# A nanobody against the helical surface of FliS

The target was FliS from Kistimonas, a flagellar export chaperone. The site lay on its helices, where leucines and a tyrosine sat among polar and charged side chains. All structures and outcomes here were computed, and no binding was tested experimentally.

Target sequence: MAYSMGSQNKPVAEGYGNTLRHRSMAANQGERLVLVYTTLVNQLMQAQGYMERHMWAAKGETVGRCLDIFTCLQSSLDHDRGGSIAGNLDELYRYCMLRLLQASRSNEPAIIAEIVHLVKTLKSAWDEIV

Starting nanobody: EVQLVESGGGVVQPGGSLRLSCVASRIISSNSPMAWYRQTPGNQRDWLATITSNGFALYADSVKGRFTVSRDNAKNTVYLQMNSLRPEDTALYYCRDGRSDYWGQGTLVTVSS

Here is the predicted structure of the unmutated complex.
């Protein structure tokens, strides 16, 4: 069986083609995405902790930052070059944002845990390359 | 409003296999992911797997390599193939449309040692 290491990571990189290249000329696309995903996971876990401790103002601020990061990831997709891969990532980012809004409305930390697992899975695909 | 009906649960011995089905009562949006969860008494629902409308699948570490999610959009159905079952997989299993707030009744899987 001959599979290149990081074949799943190539699809993610292709979803961020020209858009990321234009905005991040000095950095490897994969390394930048891993940093963004790491930041997003940390912010999501922070929001979860604030929710568990009933720190509603801090939770609201942190959820807002997570939504901003998801929006940035979504707007950076290159649907023309990324094809179905960009479509899948767009679908997953929209799902995560909708679930995050639901988690914030219902104050259910388990929903944030789902989002964290999804983002960590995407990050792990990039860690195999970087 | 979409209602989801889970089926295919049952009693199985450790190491066995089951295939769960989740049928939607109406056409599911082609741009909506579907997900599987499970729950044991007294615990929160655990996410297991998500599959996009185009068949891209993500799995929780606890089931990766043993469970496979798939979907048939023409039949409004998502499947969970569960292999190498363990007593720890005993739970009530649920599916969810990614845009829906609704939970079905679930389907019970018992892995008896």
């Amino acid at each position: 069986m001959a599979y290149s290491m990081g074949s799943q990571n190539k699809p993610v990189a292709e979803g961020y083609g020209n858009t990321l290249r234009h905005r991040s000329m000095a950095a490897n696309q994969g390394e930048r995405l891993v940093l963004v995903y790491t930041t997003l996971v940390n912010q999501l876990m922070q929001a979860q902790g604030y929710m568990e401790r009933h720190m509603w103002a801090a939770k609201g601020e942190t959820v807002g930052r997570c939504l901003d990061i998801f929006t940035c990831l979504q707007s950076s997709l290159d649907h023309d070059r990324g094809g179905s891969i960009a479509g899948n990532l767009d679908e997953l980012y929209r799902y995560c944002m909708l679930r995050l809004l639901q988690a914030s409305r219902s104050n259910e930390p388990a929903i944030i845990a789902e989002i964290v697992h999804l983002v960590k899975t995407l990050k792990s695909a990039w860690d195999e390359i970087v | 409003e979409v209602q989801l009906v889970e089926s295919g649960g049952g009693v199985v011995q450790p190491g066995g296999s089951l295939r769960l089905s989740c049928v939607a009562s109406r056409i599911i949006s082609s741009n909506s992911p579907m997900a599987w969860y499970r729950q044991t008494p007294g615990n929160q629902r655990d996410w297991l797997a998500t599959i996009t409308s185009n068949g891209f699948a993500l799995y929780a570490d606890s089931v990766k390599g043993r469970f496979t999610v798939s979907r048939d959009n023409a039949k409004n159905t998502v499947y969970l193939q569960m292999n190498s079952l363990r007593p720890e997989d005993t739970a009530l299993y649920y599916c969810r449309d990614g845009r829906s707030d609704y939970w079905g009744q679930g389907t019970l899987v018992t892995v008896s040692s």

Numbering is sequential along each chain, with no antibody scheme applied. Every changed residue belongs to the nanobody, and the partners it touched belong to FliS. Each mutant was built on and compared with the reference, the best design up to that point.

## CDR2 and the neighbouring loops

The first change, p.Asn54Gly, removed a CDR2 side chain that only grazed FliS Asn88. Predicted binding was stronger, and this became the reference. Gly54 touched Asn88 just as lightly, so the benefit may have come from backbone freedom in the loop.

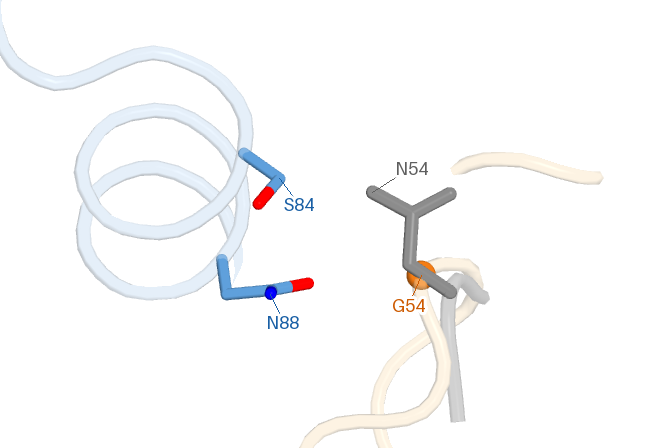
The p.Asn54Gly change near FliS Ser84 and Asn88, with the old side chain gray, the new residue orange and target residues blue. In every panel, a dashed line is a polar contact in that particular model; the text goes by what most predictions agree on, which may be fewer bonds.

The next mutant combined p.Gly54Leu, p.Tyr59Asn, p.Arg96Tyr and p.Arg99Lys. Gly54 had brushed Asn88 and Tyr59 had brushed Thr121, while nanobody Arg96 and Arg99 lay near the like charges of FliS Arg99 and Arg94, respectively. Predicted binding was much weaker. Leu54 met Ser84, Gly87 and Asn88, and Tyr96 lay against FliS Tyr95 and Arg99. Extra contact and less apparent repulsion were not enough, though no single change could be blamed.

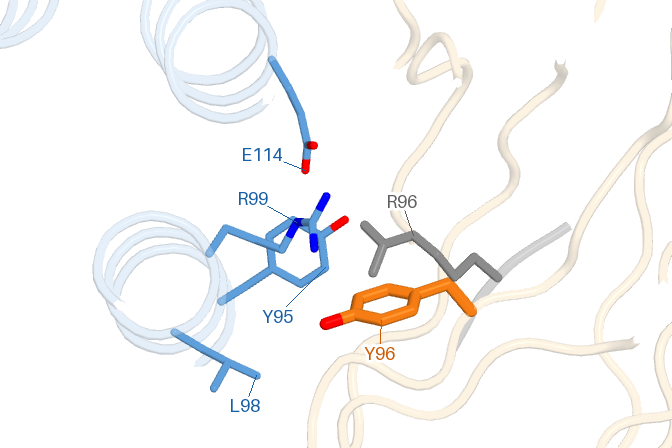
The p.Arg96Tyr change beside FliS Tyr95, Leu98, Arg99 and Glu114.

In p.Ile28Thr with p.Phe56Met, the isoleucine had no steady partner and the phenylalanine rested on Asn88 and Leu92. The pair was predicted to improve binding, and both were carried forward. Thr28 made no lasting contact, while Met56 kept the ring's partners and reached FliS Met5. A flexible side chain may have fitted better there, but its effect was not isolated.

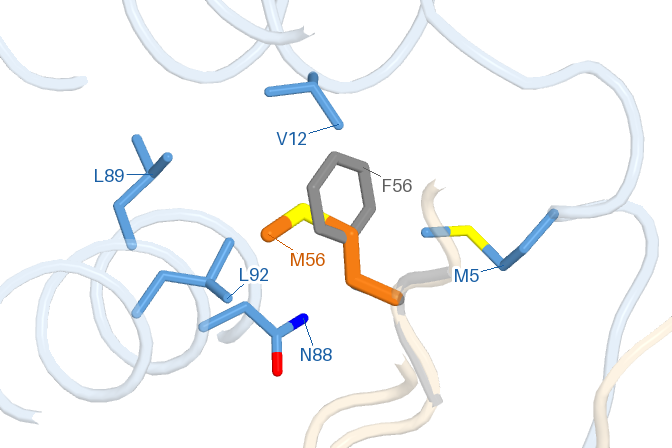
The p.Phe56Met change near FliS Met5, Asn88 and Leu92, with the old binder laid onto the new pose.

## Around FliS Tyr95 and Arg94

In CDR3, p.Gly98Phe placed a ring where glycine had skimmed Tyr95. This mutant was a far poorer predicted binder. Phe98 lay against the tyrosine, but the nanobody shifted and its Asp101 lost a hydrogen bond to Gln102. There was probably too little room for the ring in the original pose.

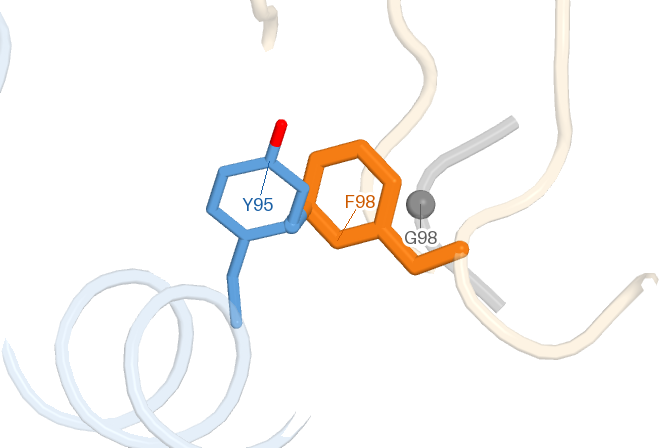
The p.Gly98Phe change next to FliS Tyr95.

Another mutant joined p.Asn31Phe, at a residue with a backbone hydrogen bond to Arg94, to p.Gly98Ile, again at the glycine beside Tyr95. Predicted binding was far weaker, and no reliable arrangement of the complex emerged. Crowding at position 98 was plausible, though Phe31 could have contributed.

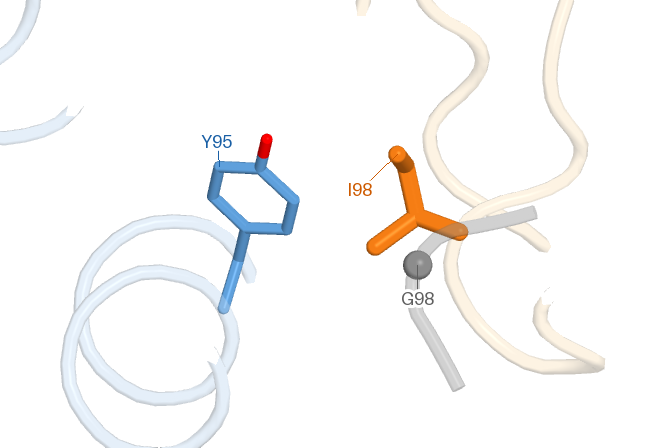
The p.Gly98Ile change next to FliS Tyr95.

The changes p.Ser32Asp and p.Gly55Thr replaced small residues in light contact with Glu91 and Asn88, respectively. Together they were predicted to impair binding severely. Asp32 formed a salt bridge with Arg94, Thr55 still only grazed Asn88, and the pose moved. Either an acid near Glu91 or a branched residue in the CDR2 turn might have outweighed the new bridge.

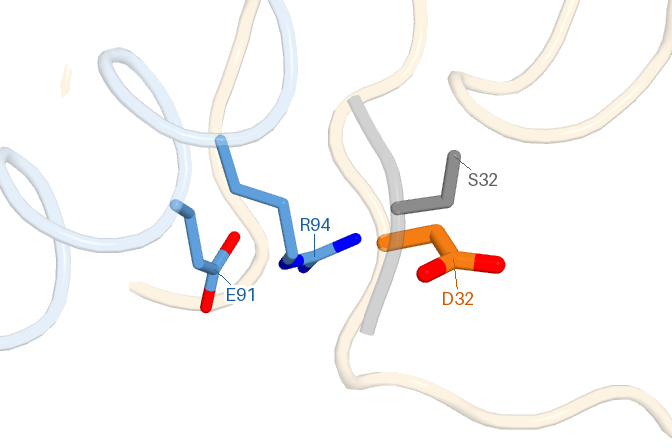
The p.Ser32Asp change beside FliS Glu91 and Arg94.

Next came p.Asn31Gly and p.Gly54Ala, at residues that in the current reference made backbone hydrogen bonds to Arg94 and Asn88, respectively. The result was a poorer predicted binder. Gly31 kept its bond, whereas Ala54 merely brushed Asn88. Even a methyl group may have disturbed CDR2, although a looser CDR1 was another possible cause.

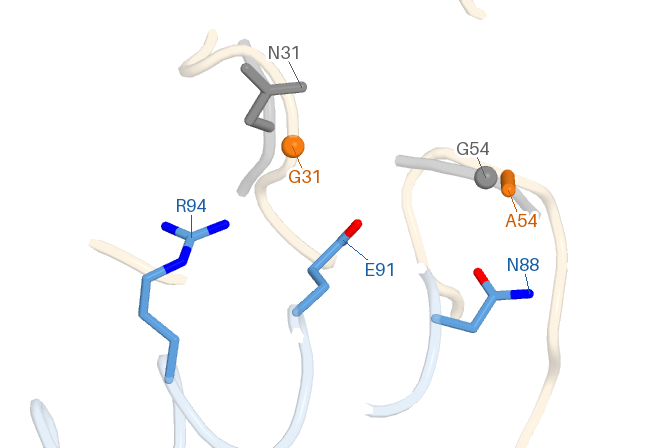
The p.Asn31Gly and p.Gly54Ala changes near FliS Asn88, Glu91 and Arg94.

## The leucine patch and the surrounding loops

The pair p.Leu58Glu and p.Asp101Thr altered a leucine nestled against Leu92, Thr121 and Leu122, and the aspartate bonded to Gln102. Predicted binding was much weaker. In a shifted pose, Glu58 lay against Leu118 and Thr121, Thr101 skimmed Gln102 and Arg105, and nanobody Thr52 lost its hold on Asn88. Putting a charge on a hydrophobic patch was the likely cost, though it was not tested alone.

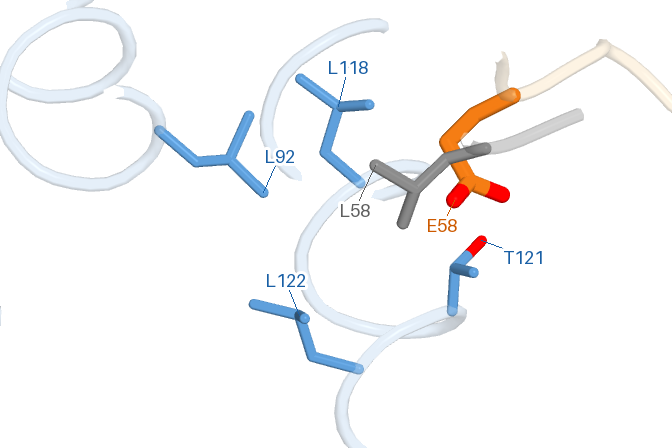
The p.Leu58Glu change among FliS Leu92, Leu118, Thr121 and Leu122.

A broader mutant carried p.Asn31Phe, p.Pro33Phe, p.Ser53Glu and p.Leu58Ala. Asn31 had bonded to Arg94, Pro33 had rested on Glu91 and Tyr95, Ser53 had hydrogen-bonded to Glu91, and Leu58 had covered the leucine patch. The set was predicted to impair binding. Phe33 added Leu92, but Phe31 and Glu53 had no steady partners, and Ala58 moved to His117 and Leu118 as the pose changed. Repulsion between Glu53 and FliS Glu91, and reduced hydrophobic cover, were both plausible causes.

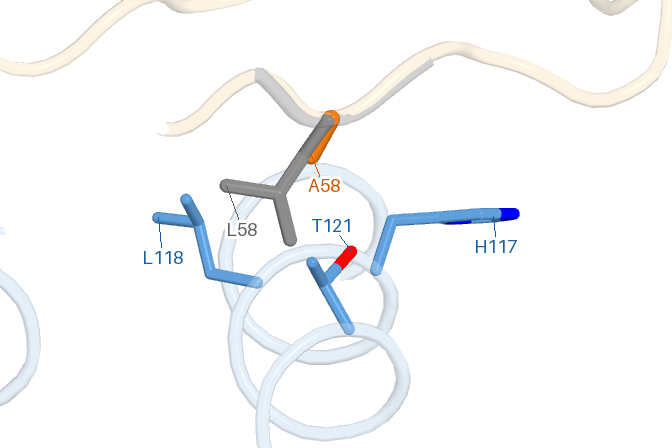
The p.Leu58Ala change near FliS His117, Leu118 and Thr121, with the old binder laid onto the new pose.

The changes p.Asn31His, p.Gly55Tyr, p.Ala57Gln and p.Gly98Tyr came together. Beyond the Asn31 bond to Arg94, the old residues had made only glancing contacts, with Asn88, Met5 and Tyr95 in that order. This was a far poorer predicted binder, for which no dependable pose was found. The result again fitted a shortage of space at position 98, without singling it out.

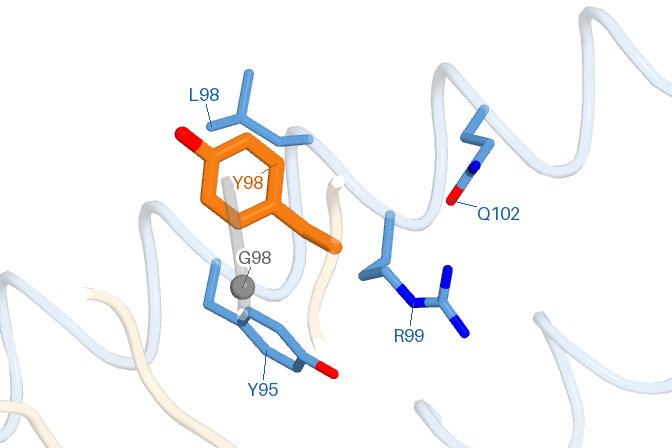
The p.Gly98Tyr change beside FliS Tyr95, Leu98, Arg99 and Gln102.

## CDR3 near FliS Arg99 and Gln102

With p.Arg96Leu and p.Asp101Glu, the nanobody gave up the arginine lying against FliS Arg99 and lengthened the acid bonded to Gln102. Predicted binding was far weaker. Leu96 still touched FliS Arg99 and Glu101 gained a salt bridge to Arg105, but the pose shifted. Arg96 may have been more useful than its charge suggested.

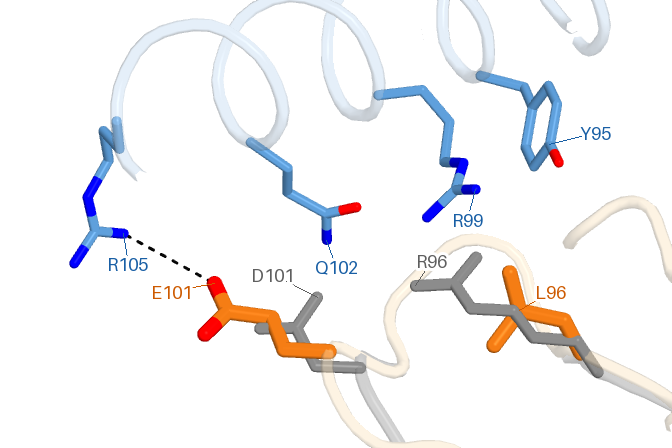
The p.Asp101Glu and p.Arg96Leu changes near FliS Tyr95, Arg99, Gln102 and Arg105.

## Around FliS Glu91 and Asn88

On its own, p.Pro33Val replaced the proline resting on Glu91 and Tyr95. Predicted binding was essentially unchanged, and the reference stayed. Valine kept both partners, suggesting that either compact nonpolar side chain could serve.

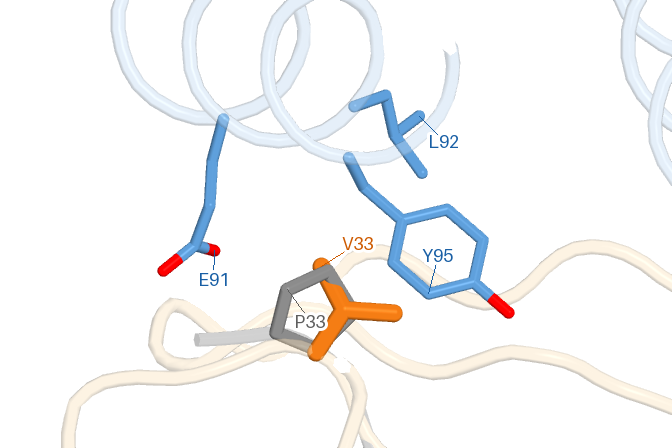
The p.Pro33Val change beside FliS Glu91, Leu92 and Tyr95.

At the adjacent position, p.Ser32Gly removed a side chain from a residue that only brushed Glu91. It was predicted to impair binding. Gly32 made the same faint contact, so the contacts did not explain the loss. Serine may have helped shape CDR1.

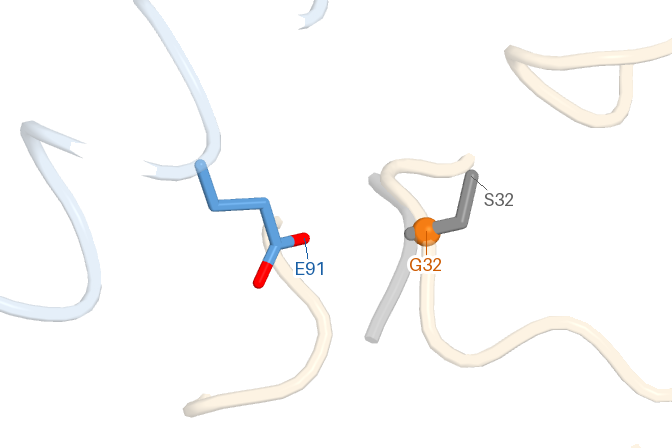
The p.Ser32Gly change near FliS Glu91.

The change p.Ser53Met affected a serine that hydrogen-bonded to Glu91 through both backbone and side chain. Predicted binding was weaker. Met53 kept the backbone bond and leaned on Glu91, but nonpolar contact apparently could not replace a hydroxyl donating to the carboxylate.

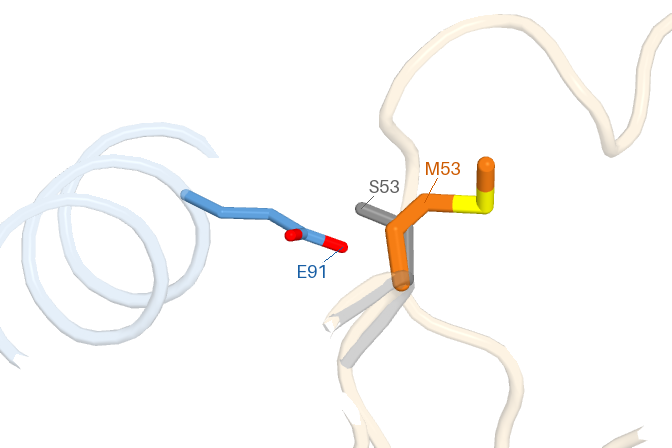
The p.Ser53Met change beside FliS Glu91.

Within CDR2, p.Gly54Lys and p.Met56Phe replaced the glycine bonded to Asn88 and the methionine touching Met5, Asn88 and Leu92. The mutant was a poorer predicted binder. Phe56 kept those partners, but Lys54 lacked the backbone bond and the pose moved. This agreed with a preference for glycine at 54, though the restored ring may also have mattered.

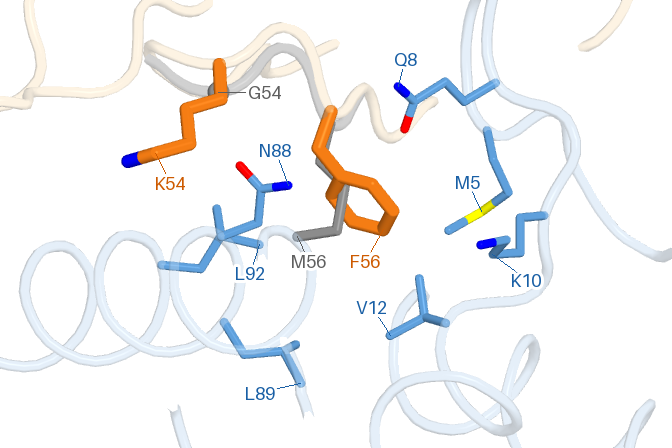
The p.Met56Phe and p.Gly54Lys changes near FliS Met5, Asn88, Leu89 and Leu92.

## CDR1 and CDR3 together

Another mutant combined p.Ser29Ile, p.Pro33Val, p.Ser100Thr and p.Asp101Gly. Neither serine had a steady partner, Pro33 rested on Glu91 and Tyr95, and Asp101 bonded to Gln102. Predicted binding was stronger, and all four changes were kept. Val33 retained the proline's partners, while the other new residues made no lasting contact. Nanobody Tyr37 gained a hydrogen bond to FliS Arg99, and Leu58 reached Leu118. Since Val33 alone had been neutral, the gain probably involved the other changes, perhaps through loop shape.

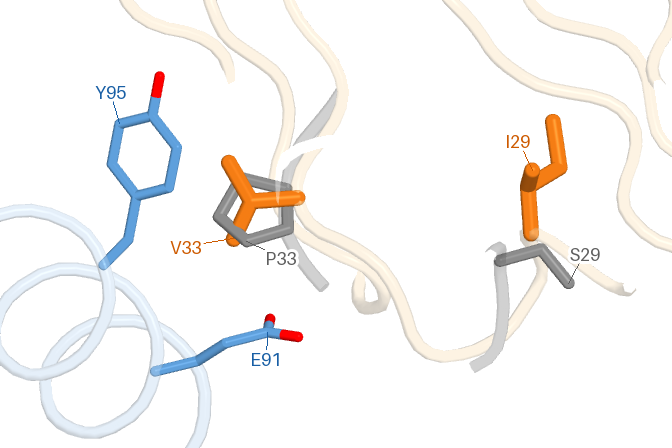
The p.Pro33Val and p.Ser29Ile changes, with FliS Glu91 and Tyr95.

## What the FliS surface favored

That mutant was the best overall, with a confidently modelled interface and much stronger predicted binding than the starting design.

Final nanobody: EVQLVESGGGVVQPGGSLRLSCVASRITISNSVMAWYRQTPGNQRDWLATITSGGMALYADSVKGRFTVSRDNAKNTVYLQMNSLRPEDTALYYCRDGRTGYWGQGTLVTVSS

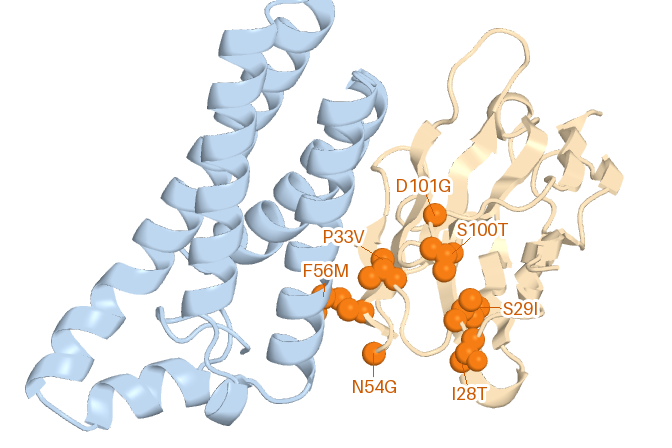
The whole final complex, with FliS pale blue, the nanobody pale orange and side chains that differ from the start as orange spheres.

The predictions favored a small hydroxyl at nanobody position 53 for FliS Glu91, and glycine at 54, whose backbone joined Thr52 in bonding to Asn88. They favored leucine at 58 against FliS Leu92, Leu118, Thr121 and Leu122, and proline or valine at 33 against Glu91 and Tyr95. Serine at 32 outperformed glycine, while support for methionine at 56 came only from paired changes.

Nanobody Tyr37 hydrogen-bonded to FliS Tyr95, Arg99 and Glu114, and Trp47 covered Glu114, His117 and Leu118, though neither framework residue was varied. Nanobody Arg96 ended up bonded to Gln102 and appeared worth keeping despite the nearby positive charge, whereas Asp101 was dispensable.

The predictions argued against bulk at nanobody position 98 and, less directly, against side chains at 54 or 55 and acids at 53 or 58. New salt bridges and added contacts did not rescue mutants whose pose had shifted.